# Tuning a nanobody against a Micromonospora flavin reductase

The starting design is a 125-residue nanobody that lays its three binding loops, the CDRs, against a helical face of a flavin reductase from Micromonospora. All structures and binding outcomes here are computed, not measured.

Target sequence: MSSGPVEHVASRPTWRCRACGTAWPCSPAKLRLLAEYRENLPNLMVYLVTLREEAAEQLAGLGGSEPPTDLHRRFTDWVPARPR

Starting design: QVQLVETGGGLVQTGGSLRLSCKASGRGLRFYAIGWFRQAPGKERDFVAKIVWIVGITTYADSVKGRFTISRDNASNMVYLLMNNLKPEDTAVYYCAAQDLRYHPPGNDDNFAYWGQGTQVTVSS

Predicted starting complex, target first:
């Protein structure tokens, strides 16, 4: 039985969004995560730091010689200090 | 698979201190949260404290804040629970547990899938 729309989740090892194909987290994923964690942004940060480290390892394996830069901005720096 | 072994339990007087140790082994430990839980006879297992391995962020149950400290040593793969100012109500079997944060996002403490055997802590009056 097919389910509803494809979720905006990361594919491994490329870390592109399965629904829209852009670098994960995409804008819809960011909005979903902020809504899901609005009462607990510290837990969202723990989750995103964990995923950033997984992504850093996997993306370096794809590139061969050096890991991608700026994963802090991509994974964590968009999270506000306070819920909205 | 992650394997956990607790040590350091024992008998201590009210007001005393004790340090529990949890030796963790397995692949990808850096992606885990390691926690301590406790269970007194006839009671449900209660959360005590947890530490997110990769960043060192800690969380404590309200009943132990200011008295207990969780920490980790990356070189030895040890997680410690330093328990100060112990009270009789801290008497319990203490368990070390592990949660893989890649597959069980934080916000649900029931996602701890790996458990040690437990170590008895008894606090006398």
């Amino acid at each position: 039985m097919s389910s509803g729309p494809v979720e905006h989740v990361a594919s491994r090892p490329t870390w592109r969004c399965r629904a829209c194909g852009t670098a994960w987290p995409c804008s819809p994923a960011k909005l979903r995560l902020l809504a899901e964690y609005r009462e607990n942004l510290p837990n969202l940060m723990v989750y995103l730091v964990t995923l950033r480290e997984e992504a850093a390892e996997q993306l370096a394996g794809l590139g061969g010689s050096e890991p991608p830069t700026d994963l802090h901005r991509r994974f964590t720096d968009w999270v506000p200090a306070r819920p909205r | 698979q992650v394997q956990l072994v607790e040590t350091g339990g024992g008998l201590v007087q009210t007001g005393g201190s004790l340090r529990l140790s949890c030796k963790a082994s397995g692949r990808g430990l850096r992606f885990y949260a390691i926690g301590w839980f406790r269970q007194a006879p006839g009671k449900e297992r209660d959360f005590v404290a947890k530490i997110v391995w990769i960043v060192g962020i800690t969380t404590y149950a309200d009943s132990v804040k200011g008295r207990f400290t969780i920490s980790r040593d990356n070189a030895s793969n040890m997680v410690y629970l330093l328990m100060n100012n112990l009270k009789p109500e801290d008497t319990a079997v203490y368990y070390c547990a592990a949660q893989d944060l890649r597959y069980h996002p934080p916000g649900n403490d029931d996602n701890f899938a790996y458990w040690g055997q437990g170590t008895q802590v008894t606090v006398s009056s």

Numbering is sequential along each chain, with no antibody scheme. In CDR1, Arg30 forms a salt bridge with target Glu57, and Phe31 rests on target Thr50, Glu53 and Glu54. In CDR2, Val52 and Ile57 meet target Val46, Ile54 meets target Glu53, and Val55 meets target Val49. In CDR3, Leu101, Arg102 and Pro105 touch target Thr50, Glu54 and Tyr47 respectively, while Pro106 covers target Asn43, Val46 and Tyr47.

Each nanobody mutant is made from, and compared with, the working design, meaning the best so far.

## Mutant 1

Q: What do F31M in CDR1 and L101I and P106E in CDR3 do?

A: Predicted binding is far weaker, so the starting design stays. No reliable pose emerges. Losing the Phe31 ring or putting a charge where Pro106 meets target Val46 and Tyr47 could be responsible.

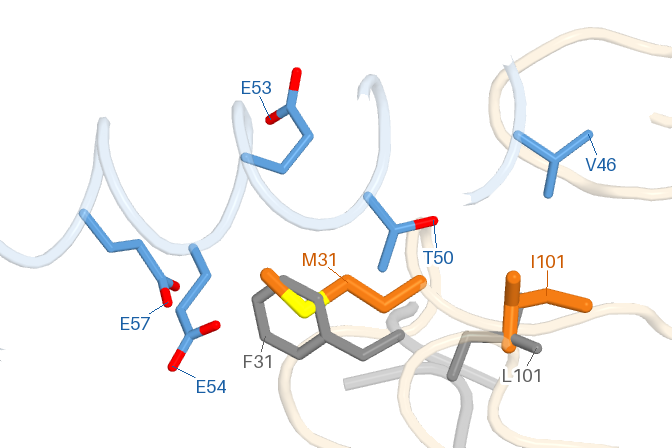
F31M and L101I are shown with target Val46, Thr50, Glu53, Glu54 and Glu57, with old side chains gray, new ones orange and target residues blue. Each close-up shows one of several predicted models, with close polar atoms joined by dashes; the text follows the consensus of the predictions, so the two can differ.

## Mutant 2

Q: Does G107A, adding a methyl group in CDR3, matter?

A: It is predicted to be harmless but no improvement, and is not kept. Gly107 grazes target Asn43, whereas Ala107 lies against target Glu36 and Tyr37 and makes backbone hydrogen bonds to target Asn40 and Asn43. Other contacts appear too, but Pro106 loses its packing, perhaps cancelling the gains.

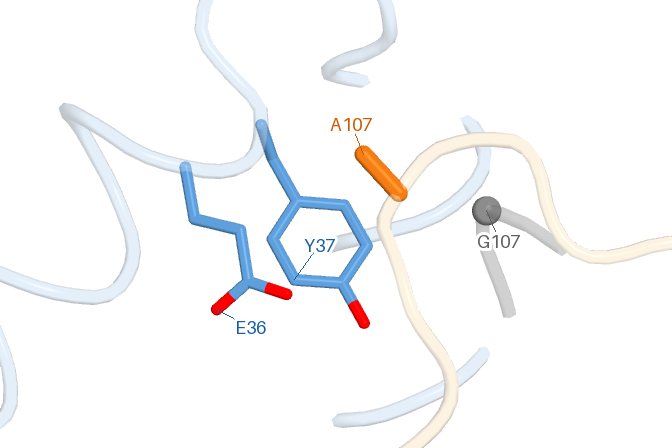
G107A is shown with target Glu36 and Tyr37, the old binder laid onto the new pose.

## Mutant 3

Q: How does Y103K in CDR3 fare?

A: The modelled interaction gets stronger, and Lys103 joins the working design. Neither side chain touches the target steadily, so direct contacts do not explain this. A positive charge might suit the glutamate-bearing helix from a distance.

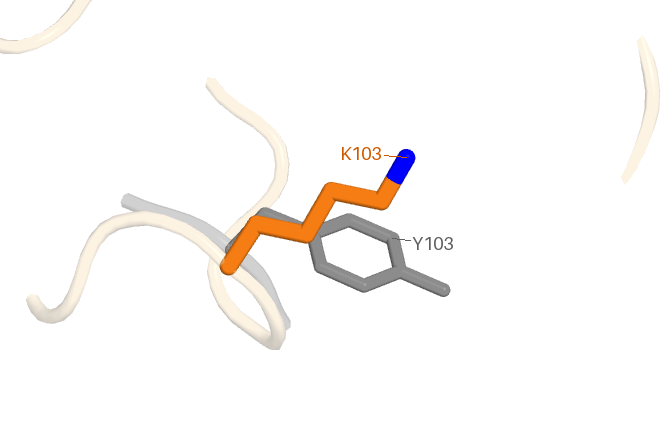
Y103K is shown, with no target residue close enough to draw.

## Mutant 4

Q: What follows from F31L, V52I and P106R, one in each loop?

A: The set is predicted to be harmful and is dropped. Leu31 and Ile52 keep their predecessors' partners. Arg106 forms a salt bridge with target Glu36, giving up proline's packing and a backbone hydrogen bond to target Tyr37. That may be a poor trade despite new contacts elsewhere, though it is not tested alone.

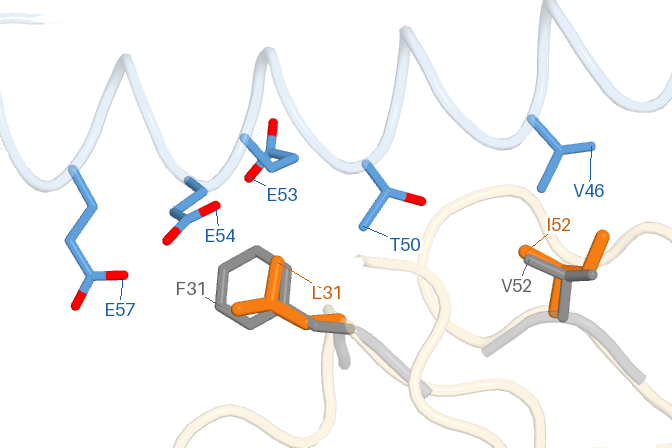
F31L and V52I appear with target Val46, Thr50, Glu53, Glu54 and Glu57.

## Mutant 5

Q: What about V52I in CDR2 with L101I and H104G in CDR3?

A: Predicted binding is stronger, and all three are carried forward. Ile52 stays on target Val46. Leu101 reaches only target Thr50, while Ile101 adds target Val46 and Tyr47. Gly104 brushes target Tyr47, where histidine has no steady contact. Pro106 leaves that tyrosine and moves its backbone hydrogen bond from target Tyr37 to Asn43. Flexible glycine and beta-branched isoleucine may together seat the loop better.

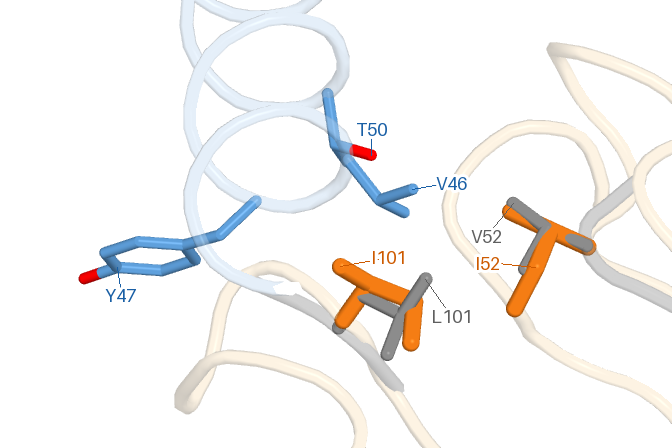
L101I and V52I appear with target Val46, Tyr47 and Thr50.

## Mutant 6

Q: What does I57S do in CDR2?

A: The modelled interaction is about the same, and Ile57 stays. Both side chains only skim target Val46, which suggests that hydrophobic bulk contributes little here.

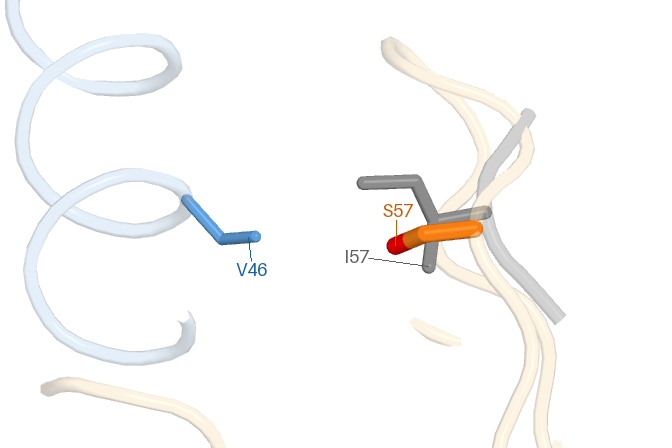
I57S is shown beside target Val46.

## Mutant 7

Q: How do R30N in CDR1 and I101D and P105D in CDR3 fare?

A: They are predicted to be very harmful and are discarded. The mutant cannot be placed with confidence. It removes the arginine paired with target Glu57 and puts carboxylates where Ile101 and Pro105 lie against target Tyr47. Burying charge is costly, which may contribute.

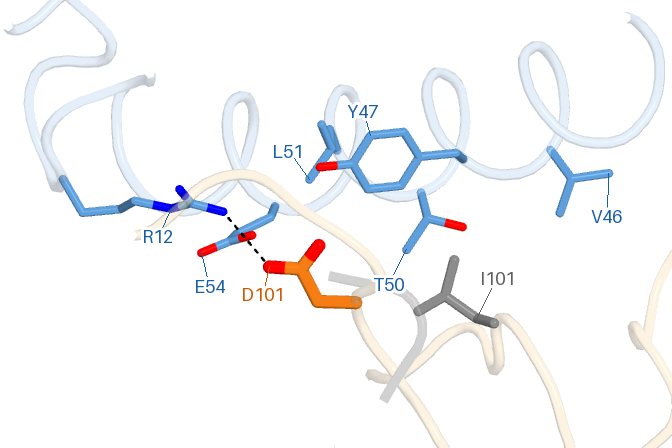
I101D appears with target Arg12, Val46, Tyr47, Thr50, Leu51 and Glu54.

## Mutant 8

Q: What happens with R30Y and F31N in CDR1, plus G107L in CDR3?

A: The modelled interaction gets much weaker, so the working design stands. With no dependable pose, the cause is uncertain. Small, polar asparagine may be unable to replace the Phe31 ring across target Thr50, Glu53 and Glu54.

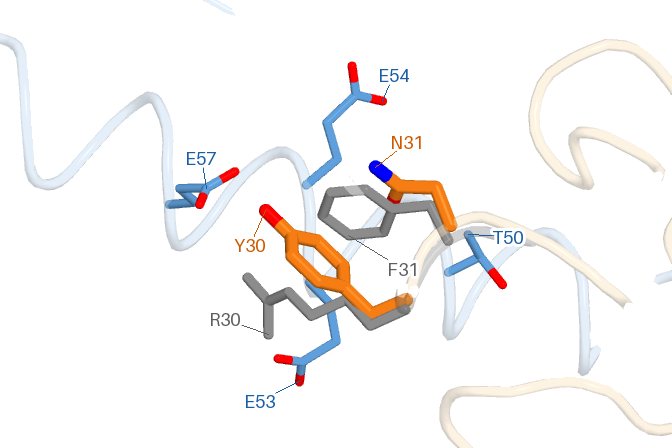
F31N and R30Y are laid onto the earlier pose, with target Thr50, Glu53, Glu54 and Glu57.

## Mutant 9

Q: What comes of I57T in CDR2 with I101L and G104S in CDR3?

A: Predicted binding is far weaker, and none is kept. Leu101 holds target Thr50 but loses target Val46 and Tyr47. Positions 57 and 104 lose their light contacts, and Pro106 exchanges its hydrogen bond to target Asn43 for packing against target Tyr47. This seems to undo much of mutant 5's arrangement.

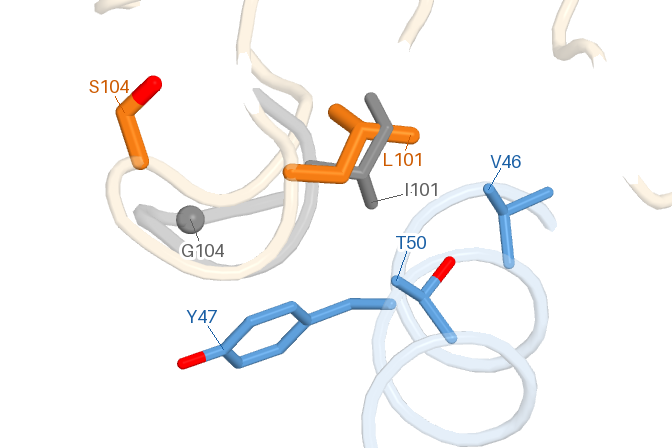
I101L and G104S appear with target Val46, Tyr47 and Thr50.

## Mutant 10

Q: And F31N in CDR1 with R102E and G107N in CDR3?

A: This combination is predicted to be severely harmful and is set aside. No trustworthy pose results. Besides removing the Phe31 ring, it reverses the charge of Arg102, which lies against target Leu51 and Glu54, so repulsion from that glutamate is plausible.

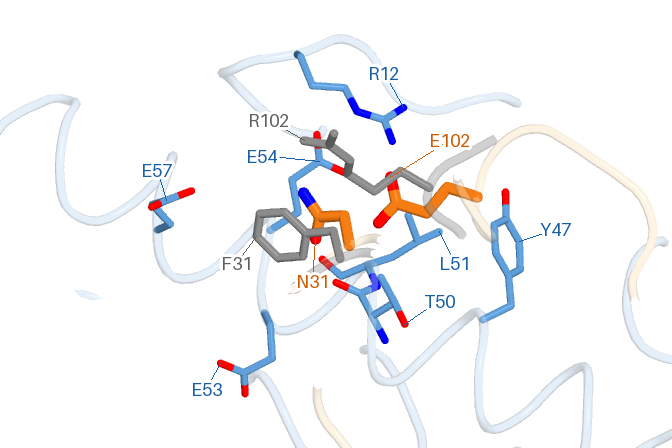
R102E and F31N are laid onto the earlier pose, with target residues including Thr50, Leu51, Glu53 and Glu54.

## Mutant 11

Q: What is the effect of R30Q, V55A and P106T, spread across the loops?

A: The modelled interaction gets weaker, and the working design is unchanged. Gln30 reduces the salt bridge with target Glu57 to a hydrogen bond, and Ala55 loses a faint touch on target Val49. Thr106 keeps the backbone bond to target Asn43 but lacks proline's packing on target Asn43 and Val46. Ile101 also leaves target Tyr47. These losses may outweigh gains that include a salt bridge from Arg102 to target Glu54.

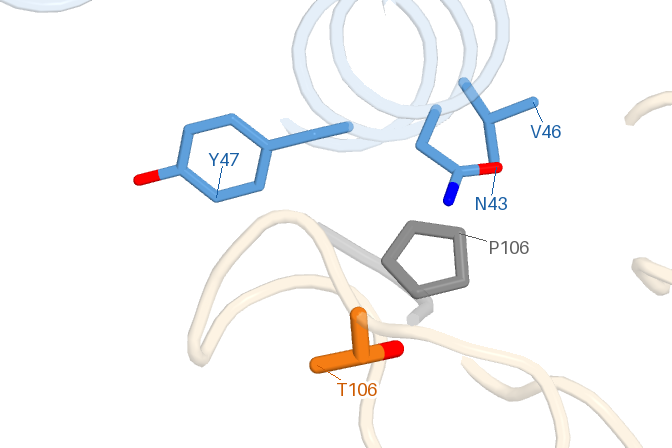
P106T is shown with target Asn43, Val46 and Tyr47.

## Mutant 12

Q: How do R30Y and F31Y in CDR1 combine with I101V in CDR3?

A: Predicted binding is essentially unchanged, and they are not adopted. Tyr30 gives up the salt bridge and leans on target Glu53. Tyr31 preserves the ring's packing and adds a hydrogen bond to target Glu57, while the shorter Val101 retains only target Thr50. Gains and losses may balance.

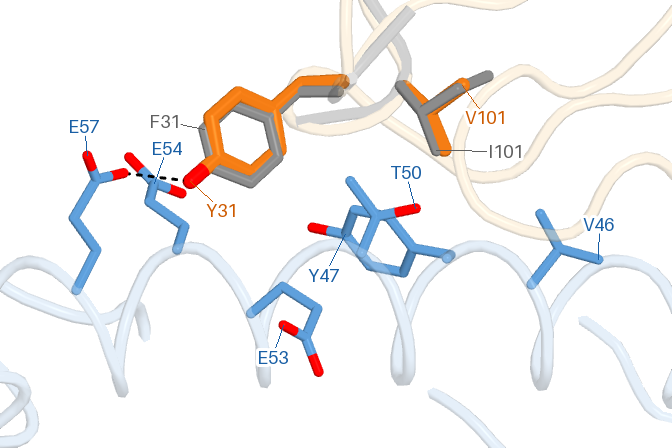
F31Y and I101V appear with target Val46, Tyr47, Thr50, Glu53, Glu54 and Glu57.

## Mutant 13

Q: What do I54L in CDR2 and I101L and G104H in CDR3 bring?

A: They are predicted to be harmful and are left behind. Leu54 keeps target Glu53 and adds target Val49, while His104 grazes target Tyr47 as glycine does. Leu101 again loses target Val46 and Tyr47, although mutant 12 tolerates that loss, so contacts alone do not explain the result.

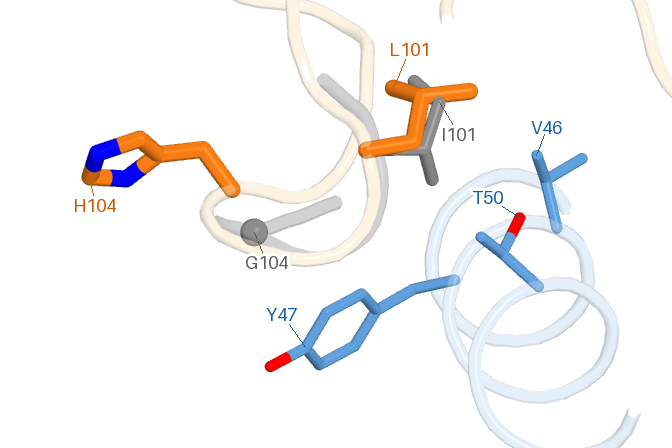
I101L and G104H appear with target Val46, Tyr47 and Thr50.

## Mutant 14

Q: What if I54Y and V55N in CDR2 accompany I101V in CDR3?

A: Predicted binding is weaker, so none is retained. Here Val101 keeps all of isoleucine's partners, which points tentatively to CDR2. Tyr54 touches target Val49 as well as Glu53, while Asn55 loses its slight contact with that valine. The added bulk or polarity may fit poorly.

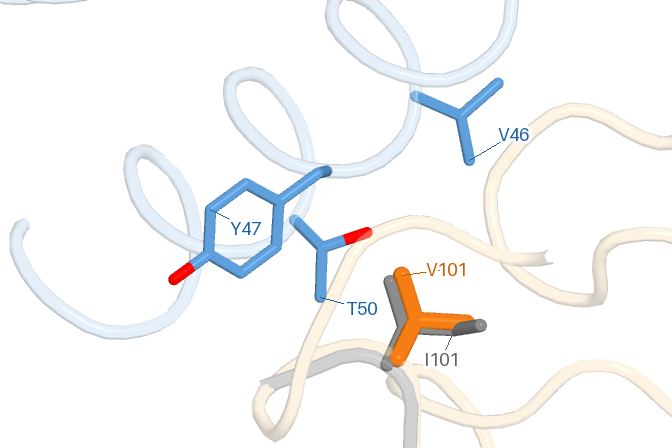
I101V is shown with target Val46, Tyr47 and Thr50.

## Mutant 15

Q: How does CDR3 respond to I101L, G104S and A113D?

A: The modelled interaction gets weaker, and the mutant is dropped. Leu101 again keeps only target Thr50, Ser104 loses glycine's brush with target Tyr47, and position 113 has no steady contact either way. The pair shared with mutant 9 is the likeliest cause.

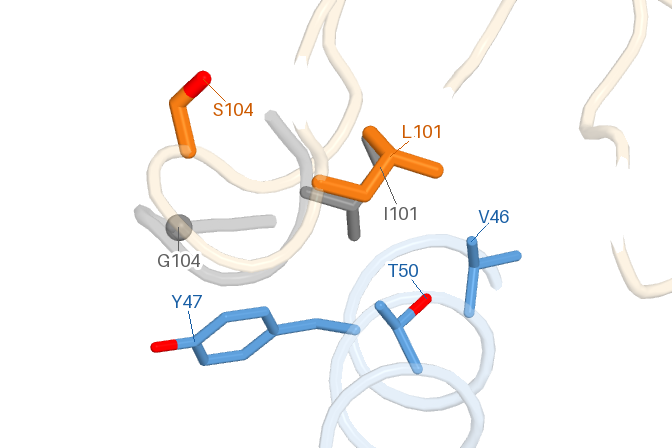
I101L and G104S are shown with target Val46, Tyr47 and Thr50.

## Mutant 16

Q: What about I101V, P105Y and D109N, all in CDR3?

A: Together they are predicted to be helpful, and they enter the working design. Pro105 rests on target Tyr37 and Tyr47, whereas Tyr105 makes a backbone hydrogen bond to target Tyr37 and takes over Pro106's packing against target Asn43 and Val46. Val101 keeps only target Thr50, and position 109 has no steady contact before or after. Tyrosine's broad ring may drive the gain, but no mutant isolates it.

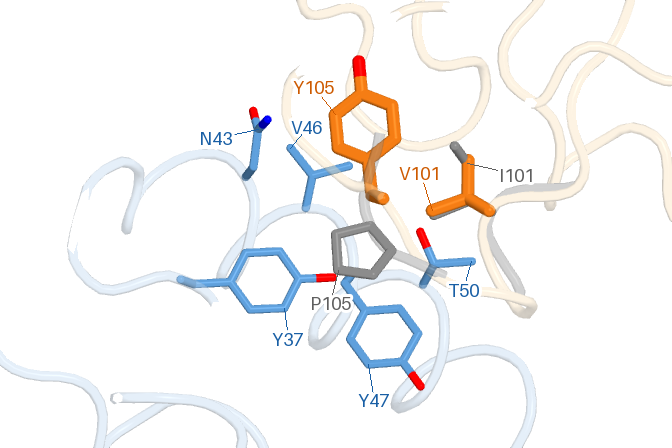
P105Y and I101V appear with target Tyr37, Asn43, Val46, Tyr47 and Thr50.

## Mutant 17

Q: What does Y105W, enlarging that CDR3 ring, do?

A: Predicted binding is much weaker, so Tyr105 stays. Tryptophan keeps tyrosine's contacts and adds a backbone hydrogen bond to target Asn43, while Pro106 loses its own bond there. This exchange hardly explains so large a drop, though the bigger ring may strain the loop.

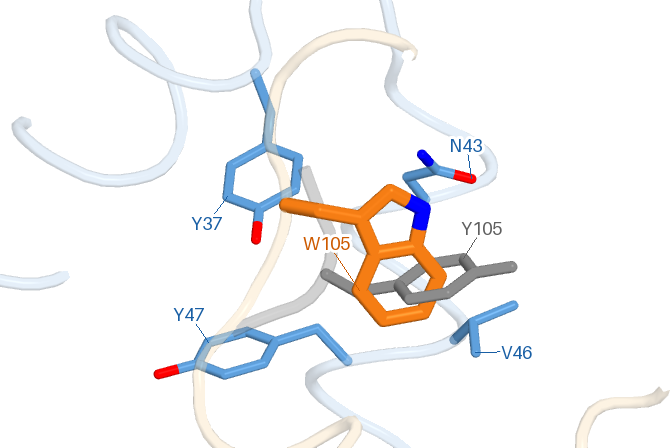
Y105W is shown with target Tyr37, Asn43, Val46 and Tyr47.

## Mutant 18

Q: How does R102G in CDR3 fare?

A: It is predicted to be very harmful, and Arg102 stays. Arginine lies along target Leu51 and Glu54, and with glycine no convincing pose remains. Its long, positively tipped chain probably suits that hydrophobic and acidic pair, although glycine could also loosen the loop.

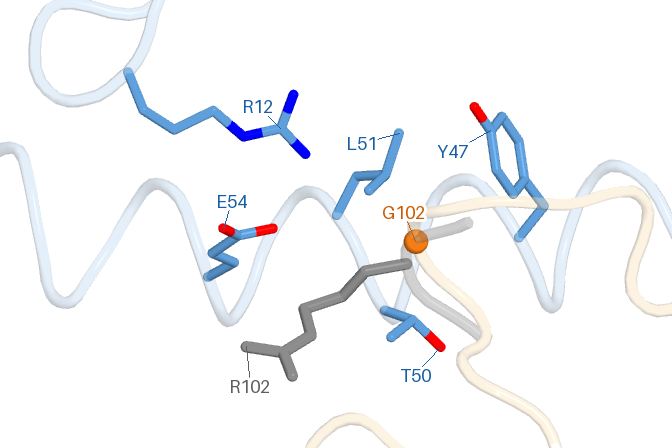
R102G appears with target Arg12, Tyr47, Thr50, Leu51 and Glu54.

## The final design and what the target wants

Mutant 16 is the best overall, with a confidently modelled interface and far stronger predicted binding than the start. It carries V52I, L101V, Y103K, H104G, P105Y and D109N.

Final design: QVQLVETGGGLVQTGGSLRLSCKASGRGLRFYAIGWFRQAPGKERDFVAKIIWIVGITTYADSVKGRFTISRDNASNMVYLLMNNLKPEDTAVYYCAAQDVRKGYPGNNDNFAYWGQGTQVTVSS

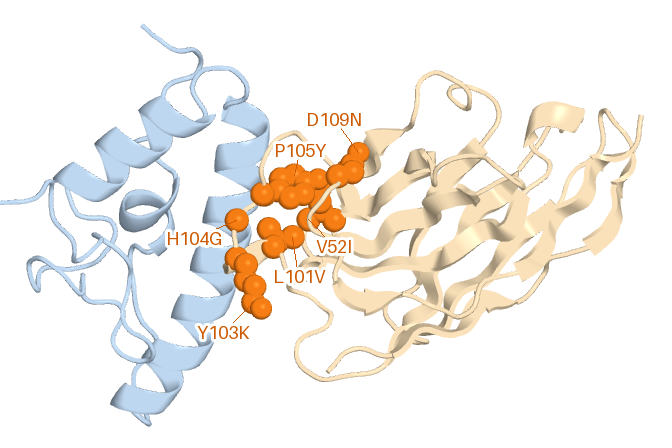
The final complex shows the target in pale blue and the binder in pale orange, with side chains that differ from the start as orange spheres.

Along the target's acidic stretch, the predictions favor Arg102 against target Leu51 and Glu54, and an aromatic ring at binder position 31 over target Thr50, Glu53 and Glu54. Arg30 pairs with target Glu57, though one combination replaces it without predicted cost. Lysine is favored over tyrosine at binder position 103 despite making no steady contact.

Around target Val46 and Thr50, they favor compact, branched hydrophobic residues: Ile52, and isoleucine or valine at 101 together with Gly104. Tyr105 and Pro106 supply backbone hydrogen bonds to target Tyr37 and Asn43, while binder position 57 tolerates serine.

The predictions disfavor tryptophan at binder position 105 and glycine at 102, each tested alone. Evidence from combinations also argues against asparagine at 31, acidic residues at 101, 102, 105 or 106, and Leu101 paired with the loss of Gly104.